# Reshaping a nanobody against a Nonomuraea subtilisin inhibitor domain

The surface this nanobody covers centres on a short helix whose alanines and methionine offer a largely nonpolar patch. Around it lie strand residues and loops that present small side chains, an asparagine and backbone groups available for hydrogen bonding. The target is a subtilisin inhibitor domain-containing protein from Nonomuraea.

Target sequence: MRTVDAQPTSTSTPTPTPTPSLAGPGTVCGEAEAANGSPAAVAVARGRADCAEALRVLRTYYRPKTAKQGSAGVATVAGWECASNSAAESMRTGRLTSCRKDGVTIVADVIP

Starting nanobody (VHH): EVQLVESGGGLVQPGGSLRLSCAASGRTDRIKQMGWFRQAPGKGRELVASIDVGSGSTYYPDSVEGRFTISRDNAKRMVYLQMNSLRAEDTAVYYCAAIKMLSRYIMEFYWGQGTQVTVSS

Predicted structure:
Amino acid sequence: MRTVDAQPTSTSTPTPTPTPSLAGPGTVCGEAEAANGSPAAVAVARGRADCAEALRVLRTYYRPKTAKQGSAGVATVAGWECASNSAAESMRTGRLTSCRKDGVTIVADVIP
Amino acid sequence: EVQLVESGGGLVQPGGSLRLSCAASGRTDRIKQMGWFRQAPGKGRELVASIDVGSGSTYYPDSVEGRFTISRDNAKRMVYLQMNSLRAEDTAVYYCAAIKMLSRYIMEFYWGQGTQVTVSS
Repeated sequence: MRTVDAQPTSTSTPTPTPTPSLAGPGTVCGEAEAANGSPAAVAVARGRADCAEALRVLRTYYRPKTAKQGSAGVATVAGWECASNSAAESMRTGRLTSCRKDGVTIVADVIP
Repeated sequence: EVQLVESGGGLVQPGGSLRLSCAASGRTDRIKQMGWFRQAPGKGRELVASIDVGSGSTYYPDSVEGRFTISRDNAKRMVYLQMNSLRAEDTAVYYCAAIKMLSRYIMEFYWGQGTQVTVSS
């Protein structure tokens, strides 16, 4: 949908429309639970992402109903390409799952 | 389901050695990775050694490579950490960890309760 001309004047509106806040790399957004009940920290690893979206994506990825393909459990969730690490990679890095969209990376990491 | 119990921690002088043991019990089938983590006061938990249960391949971060050795005895369901040339910065609580594959895409982490290692003159 194209917005050709939204506001040609500088008319003040007393209540501005809220703009979603994007979180940068290193931000921990909250937790998601894997299907076995082990919690994981959802975080932004690259670029900027809305934390509510990041949480929804990783929580959806971990639902048993979300179809996953191959040994890496590849799935597309709300436009994000998600895949899970092997056990060896997860042990070494603490990272269980990565999802990527438009150069942005969000992750689920082990919580000790 | 899986229980991990560490032992062998203690007080040692710099340059000394300790051997940590981790006994695994319960439903230990499908464990794919075992490792040792440590956590110093006020710091995050960090990996210091891991071993692939199937292949025996090991991994060490640079901070301990050459000084620490992980090994396992599958018949006794034991994993060991040999720590040599210990330094004050190795002081931490050491935790045994295991990854169990519950299904093709589902991993579960198990942690022991930890054993204290203190390196001090």

Every structure and binding outcome here comes from computation rather than experiment. Residues are numbered sequentially along each chain, not by an antibody scheme.

At the start, binder Q33, F37, L47 and I99 gather around M91 of the target helix, while CDR3 extends to the loops around target N36 and G70. Each step applies substitutions to the current lead, the best design so far, and is compared with it.

## 1. D52N and F109E

Predicted engagement of the target wanes sharply with D52N in CDR2 and F109E in CDR3. Binder D52 has no stable target contact, whereas F109 rests against target S90, L96 and V110. The variant cannot be placed reliably. A charge in that mostly nonpolar site is a plausible cause, but the substitutions are not tested separately. The starting design remains the lead.

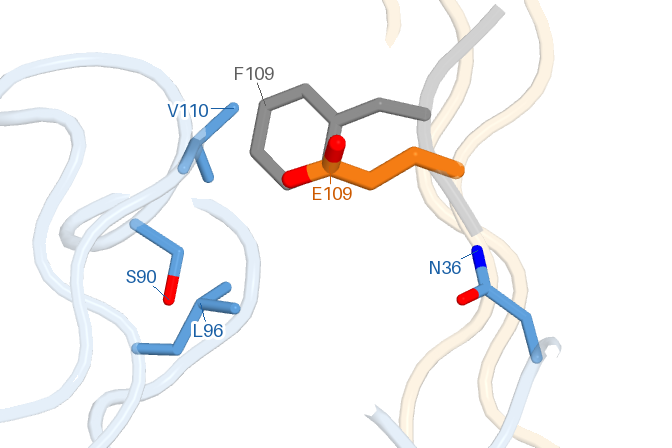
F109E, with the old side chain gray, the new one orange, and target N36, S90, L96 and V110 blue. Throughout, dashed lines are the polar contacts of just the one model drawn; only those that persist from model to model count as bonds in the text.

## 2. F109M

For the F109M variant, the predicted strength of binding grows. Methionine keeps the contact with target V110 and exchanges S90 and L96 for M91, suggesting that a flexible nonpolar chain fits better than the ring. Elsewhere, binder E108 gains a hydrogen bond to target S38 and the Y105 backbone gains one to target S84, although some loop contacts disappear. F109M is carried forward.

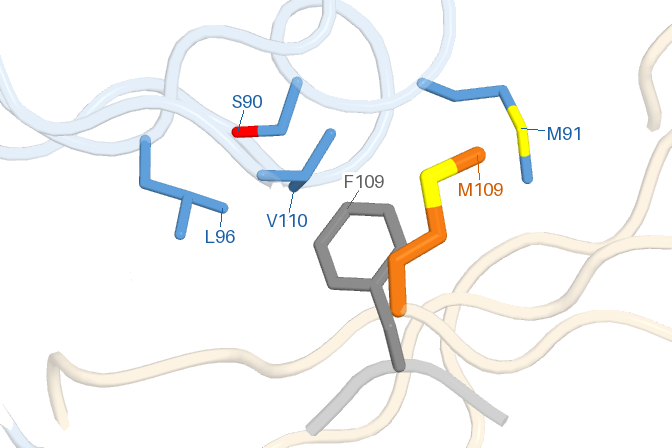
F109M beside target S90, M91, L96 and V110.

## 3. I99M and E108A

With the current lead as the baseline, the CDR3 pair I99M and E108A raises predicted affinity. Binder M99 retains target A87, S90 and M91 and also reaches L96. Binder A108 gives up glutamate's hydrogen bonds to target S38 and only grazes it, while binder W111 gains a hydrogen bond to the backbone of target I111. Both substitutions are kept, though neither can be credited alone.

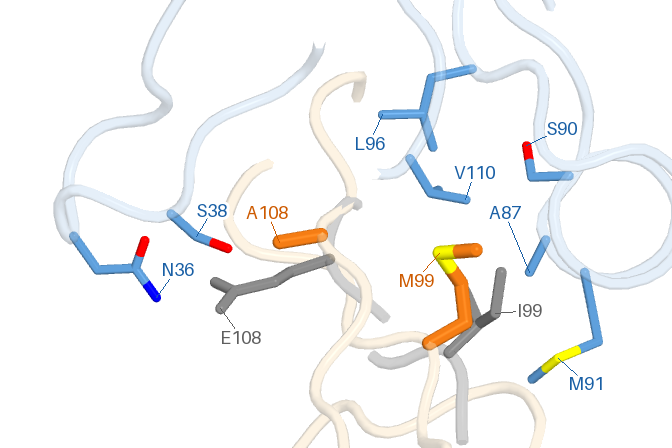
I99M and E108A among target N36, S38, A87, S90, M91 and L96.

## 4. L102I

With L102I in CDR3, binding is expected to improve. Leucine only brushes target A34, A35 and N36, while isoleucine settles against A34 and N36. Branching nearer the backbone may suit the shape of this loop, even though some neighbouring CDR3 contacts are lost. L102I joins the lead.

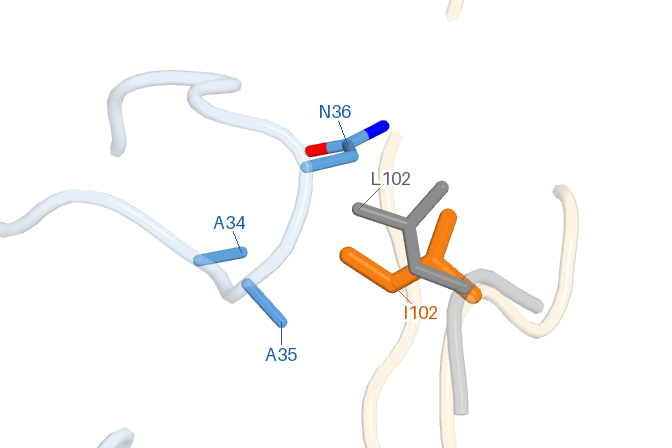
L102I beside target A34, A35 and N36.

## 5. A98L and I102Q

The variant carrying A98L and I102Q in CDR3 is predicted to associate far less readily than the current lead. Despite its size, binder L98 only skims target M91, as alanine does. Binder Q102 meets target A35 and N36 in place of A34 and N36, and the nanobody shifts on the target. Either added bulk or added polarity could be responsible. Neither substitution is kept.

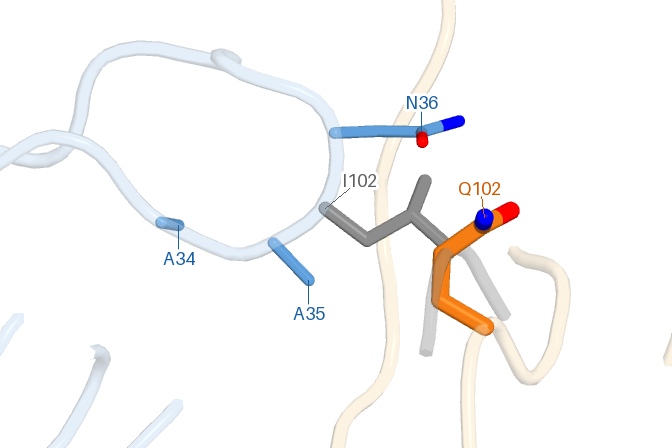
I102Q beside target A34, A35 and N36.

## 6. Q33F

Modelled engagement falls steeply with Q33F in CDR1. Phenylalanine touches the same target residues as glutamine: A87, A88 and M91. Binder S50 gains contact with target M91, and binder I102 loses target A34. These modest changes do not explain so large a drop. Q33 stays.

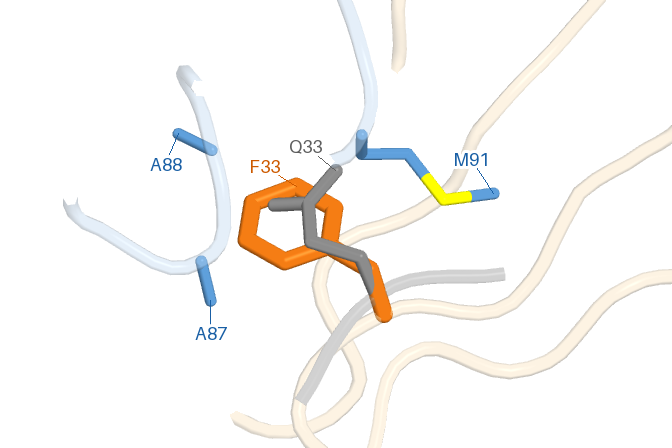
Q33F against target A87, A88 and M91.

## 7. K32H and Y110W

With K32H in CDR1 and Y110W in CDR3, computed binding strength shrinks greatly. Histidine preserves lysine's contact with target A87. Binder Y110, however, hydrogen-bonds to target N36, and tryptophan, which lacks the hydroxyl, finds no lasting contact. That loss is a reasonable suspect, although K32H may contribute. The lead is unchanged.

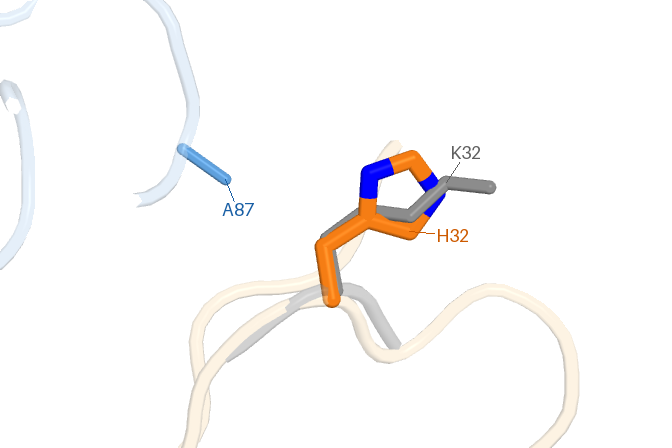
K32H beside target A87.

## 8. S50M and M109V

Relative to the current lead, S50M in CDR2 with M109V in CDR3 greatly lowers predicted affinity. In the lead, binder S50 lies at the edge of target M91, and binder M109 touches target M91 and V110. The variant has no dependable modelled arrangement. Methionine might crowd the helix, or the shorter valine might fail to reach it. Both are discarded.

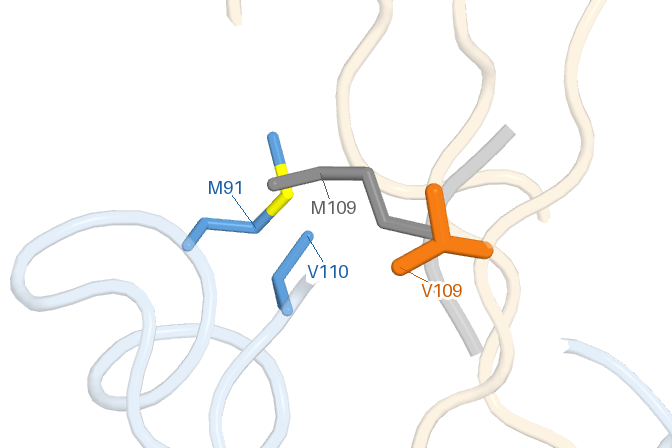
M109V beside target M91 and V110.

## 9. M99I and Y105N

For the variant with M99I and Y105N in CDR3, binding is expected to improve. Binder position 99 returns to isoleucine, releasing target L96 but keeping A87, S90 and M91. Binder N105 loses tyrosine's contact with target K68, yet retains S71, G73 and the hydrogen bond to the G70 backbone.

The backbone of binder M107 also gains a hydrogen bond to target S84, and binder I106 and A108 meet target A35 and N36, respectively. Other contacts lapse, including the hydrogen bond from binder W111. A compact polar residue at 105 may let CDR3 settle differently, but its effect is not isolated. Both substitutions are carried forward.

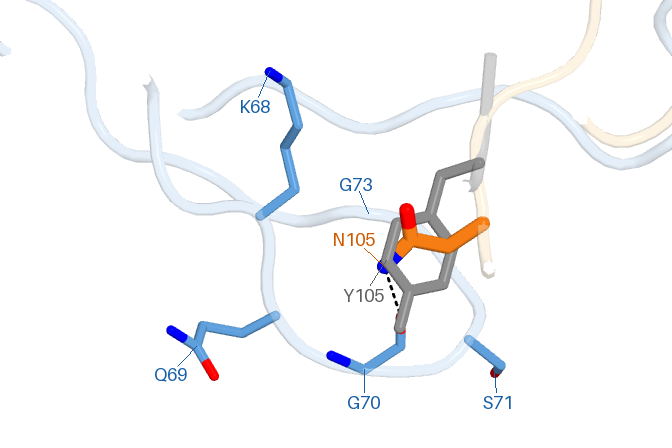
Y105N beside target K68, Q69, G70, S71 and G73.

## 10. I99R

The I99R variant is predicted to associate much less readily than the current lead. In CDR3, I99 sits against target A87, S90 and M91; with arginine, no trustworthy placement emerges. Since isoleucine and methionine have both served in leads, the likely difficulty is fitting a long, charged side chain against this nonpolar patch. I99 stays.

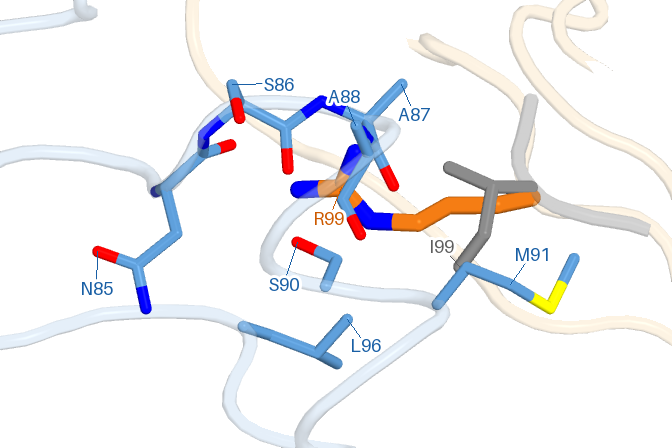
I99R laid onto the earlier design's pose, near target A87, S90, M91 and L96.

## 11. S50Y and M107R

Predicted engagement wanes sharply with S50Y in CDR2 and M107R in CDR3. In the lead, binder S50 grazes target M91, while binder M107 touches target A87 and bonds through its backbone to S84. The variant's position is too uncertain to assign contacts. Bulk or charge beside the helix could each be disruptive, and neither substitution is retained.

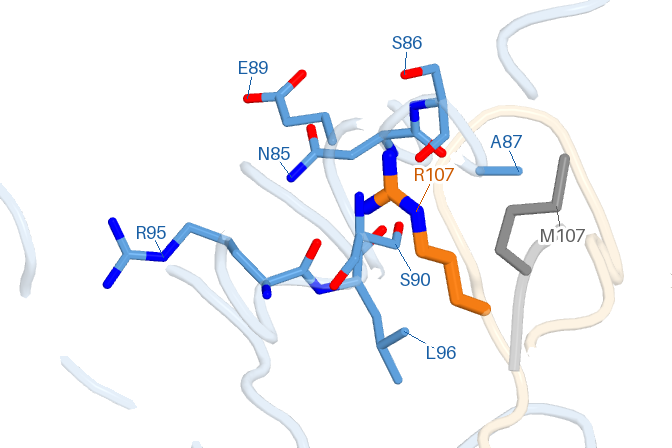
M107R laid onto the earlier design's pose, near target S86, A87, S90, R95 and L96.

## 12. Q33L and M107S

With Q33L in CDR1 and M107S in CDR3, modelled binding strength shrinks greatly. Leucine keeps glutamine's contacts with target A87, A88 and M91. Binder S107 loses target A87 and the backbone hydrogen bond to S84, and only brushes S90 and L96. Methionine's side chain may help position that backbone, but Q33L could also carry a cost. The lead stands.

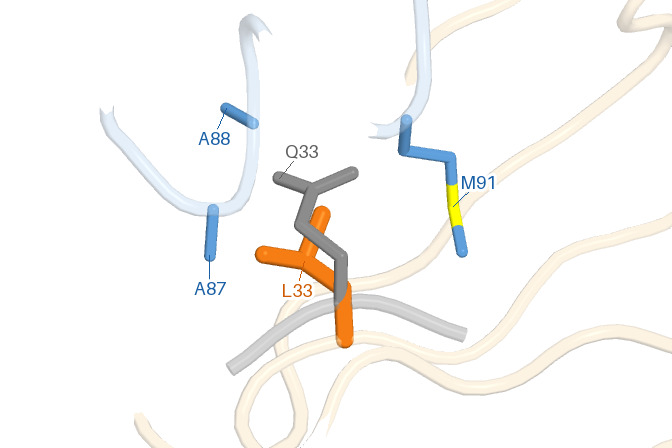
Q33L against target A87, A88 and M91.

## 13. Q33W

Against the current lead, Q33W lowers predicted affinity. This CDR1 position still meets target A87, A88 and M91, and binder S50 and I106 gain contacts with target M91 and Y62, respectively, so the contacts do not explain the decline. Tryptophan costs less than the smaller phenylalanine does in an earlier lead, which argues against size alone. Glutamine's polar amide may matter, and Q33 is retained.

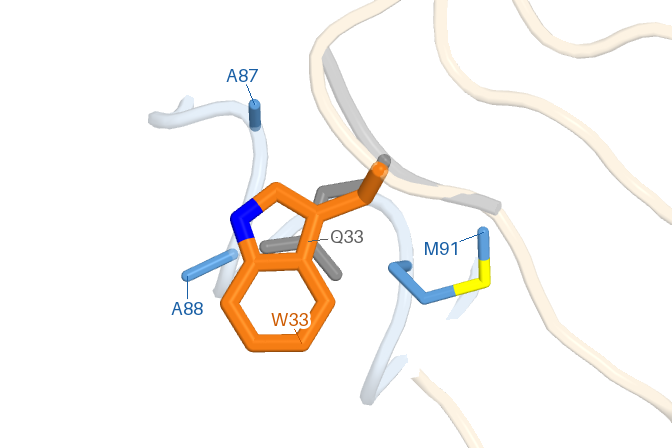
Q33W against target A87, A88 and M91.

## 14. Y59W

With Y59W in CDR2, binding is expected to persist about unchanged. Both rings lie against target R92, suggesting that either aromatic face can accommodate the arginine. With no clear gain, the lead keeps Y59.

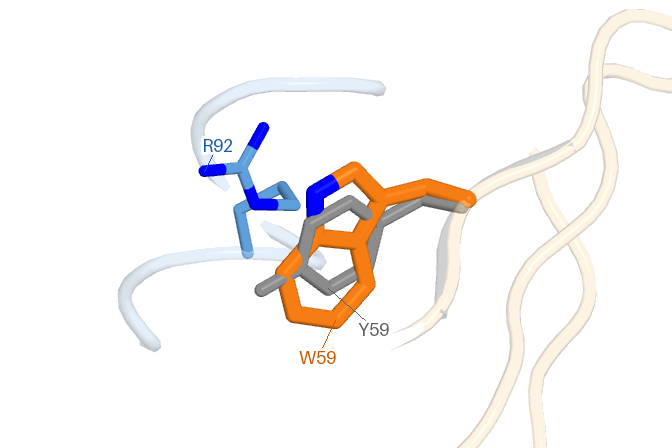
Y59W beside target R92.

## 15. I102Q and Y110V

The CDR3 variant with I102Q and Y110V is predicted to associate far less readily than the current lead. Binder Q102 keeps contact with target A35 and adds a hydrogen bond to its backbone. Binder positions 110 and 108, however, lose target N36, and binder M107 loses its bond to target S84. A new hydrogen bond need not offset losses elsewhere. Both substitutions are dropped, their separate effects unresolved.

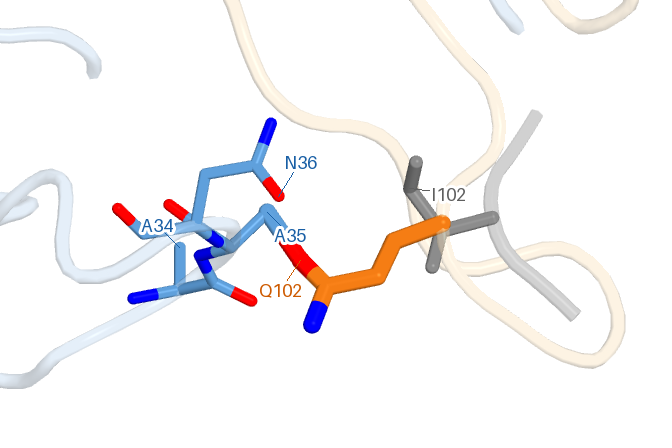
I102Q near target A34, A35 and N36.

## 16. Y110S

Computed engagement falls steeply with Y110S alone. Serine does not maintain tyrosine's contact with target N36. Elsewhere in CDR3, new contacts form, but I106 loses target A35 and M107 loses its bond to target S84. Tryptophan, valine and serine all forfeit N36, suggesting that tyrosine's particular shape and hydroxyl help seat the loop. Y110 stays.

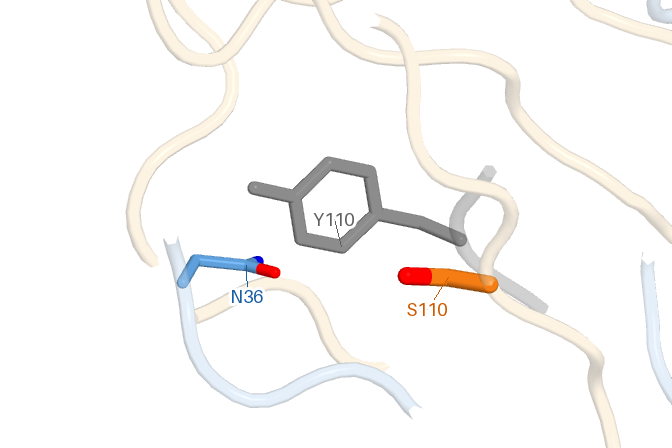
Y110S beside target N36.

## The final design

The best design overall is the lead from step 9, which differs from the start by L102I, Y105N, E108A and F109M. It is predicted to bind far better than the starting nanobody, and its interface is modelled with confidence.

Final sequence: EVQLVESGGGLVQPGGSLRLSCAASGRTDRIKQMGWFRQAPGKGRELVASIDVGSGSTYYPDSVEGRFTISRDNAKRMVYLQMNSLRAEDTAVYYCAAIKMISRNIMAMYWGQGTQVTVSS

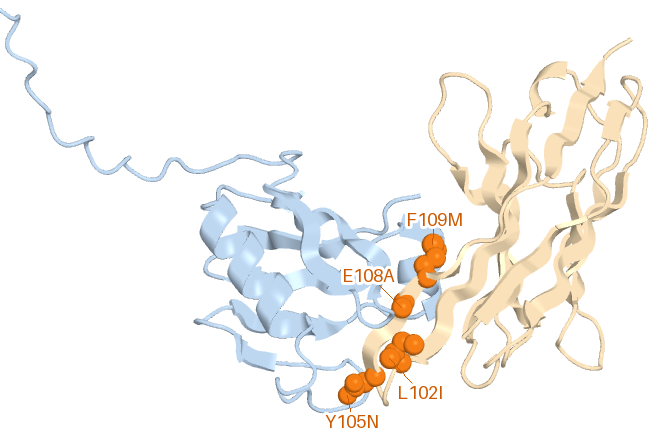
The whole final complex, with the target pale blue, the binder pale orange and side chains that differ from the start as orange spheres.

## What this target wants from a binder

Around target M91, the predictions favor nonpolar side chains: binder F37, L47, I99 and a flexible methionine at 109. They prefer glutamine at binder position 33 to the hydrophobic replacements tried, and accept tyrosine or tryptophan at 59 against target R92. Binder framework residues R45 and W111 cover target P112, though neither is varied.

Along the target loops, they favor isoleucine at binder position 102 and tyrosine at 110, beside target A35 and N36. The compact binder residues N105 and A108 also fit, although each arrives with another substitution. Hydrogen bonds involving backbone groups link binder N105, M107 and M109 to target G70, S84 and N36, respectively.

The predictions most clearly disfavor arginine at binder position 99, aromatic rings at 33 and loss of the tyrosine at 110. Paired substitutions also suggest avoiding bulk at 50 or 98, glutamine at 102, and charged or shortened side chains at 107 or 109.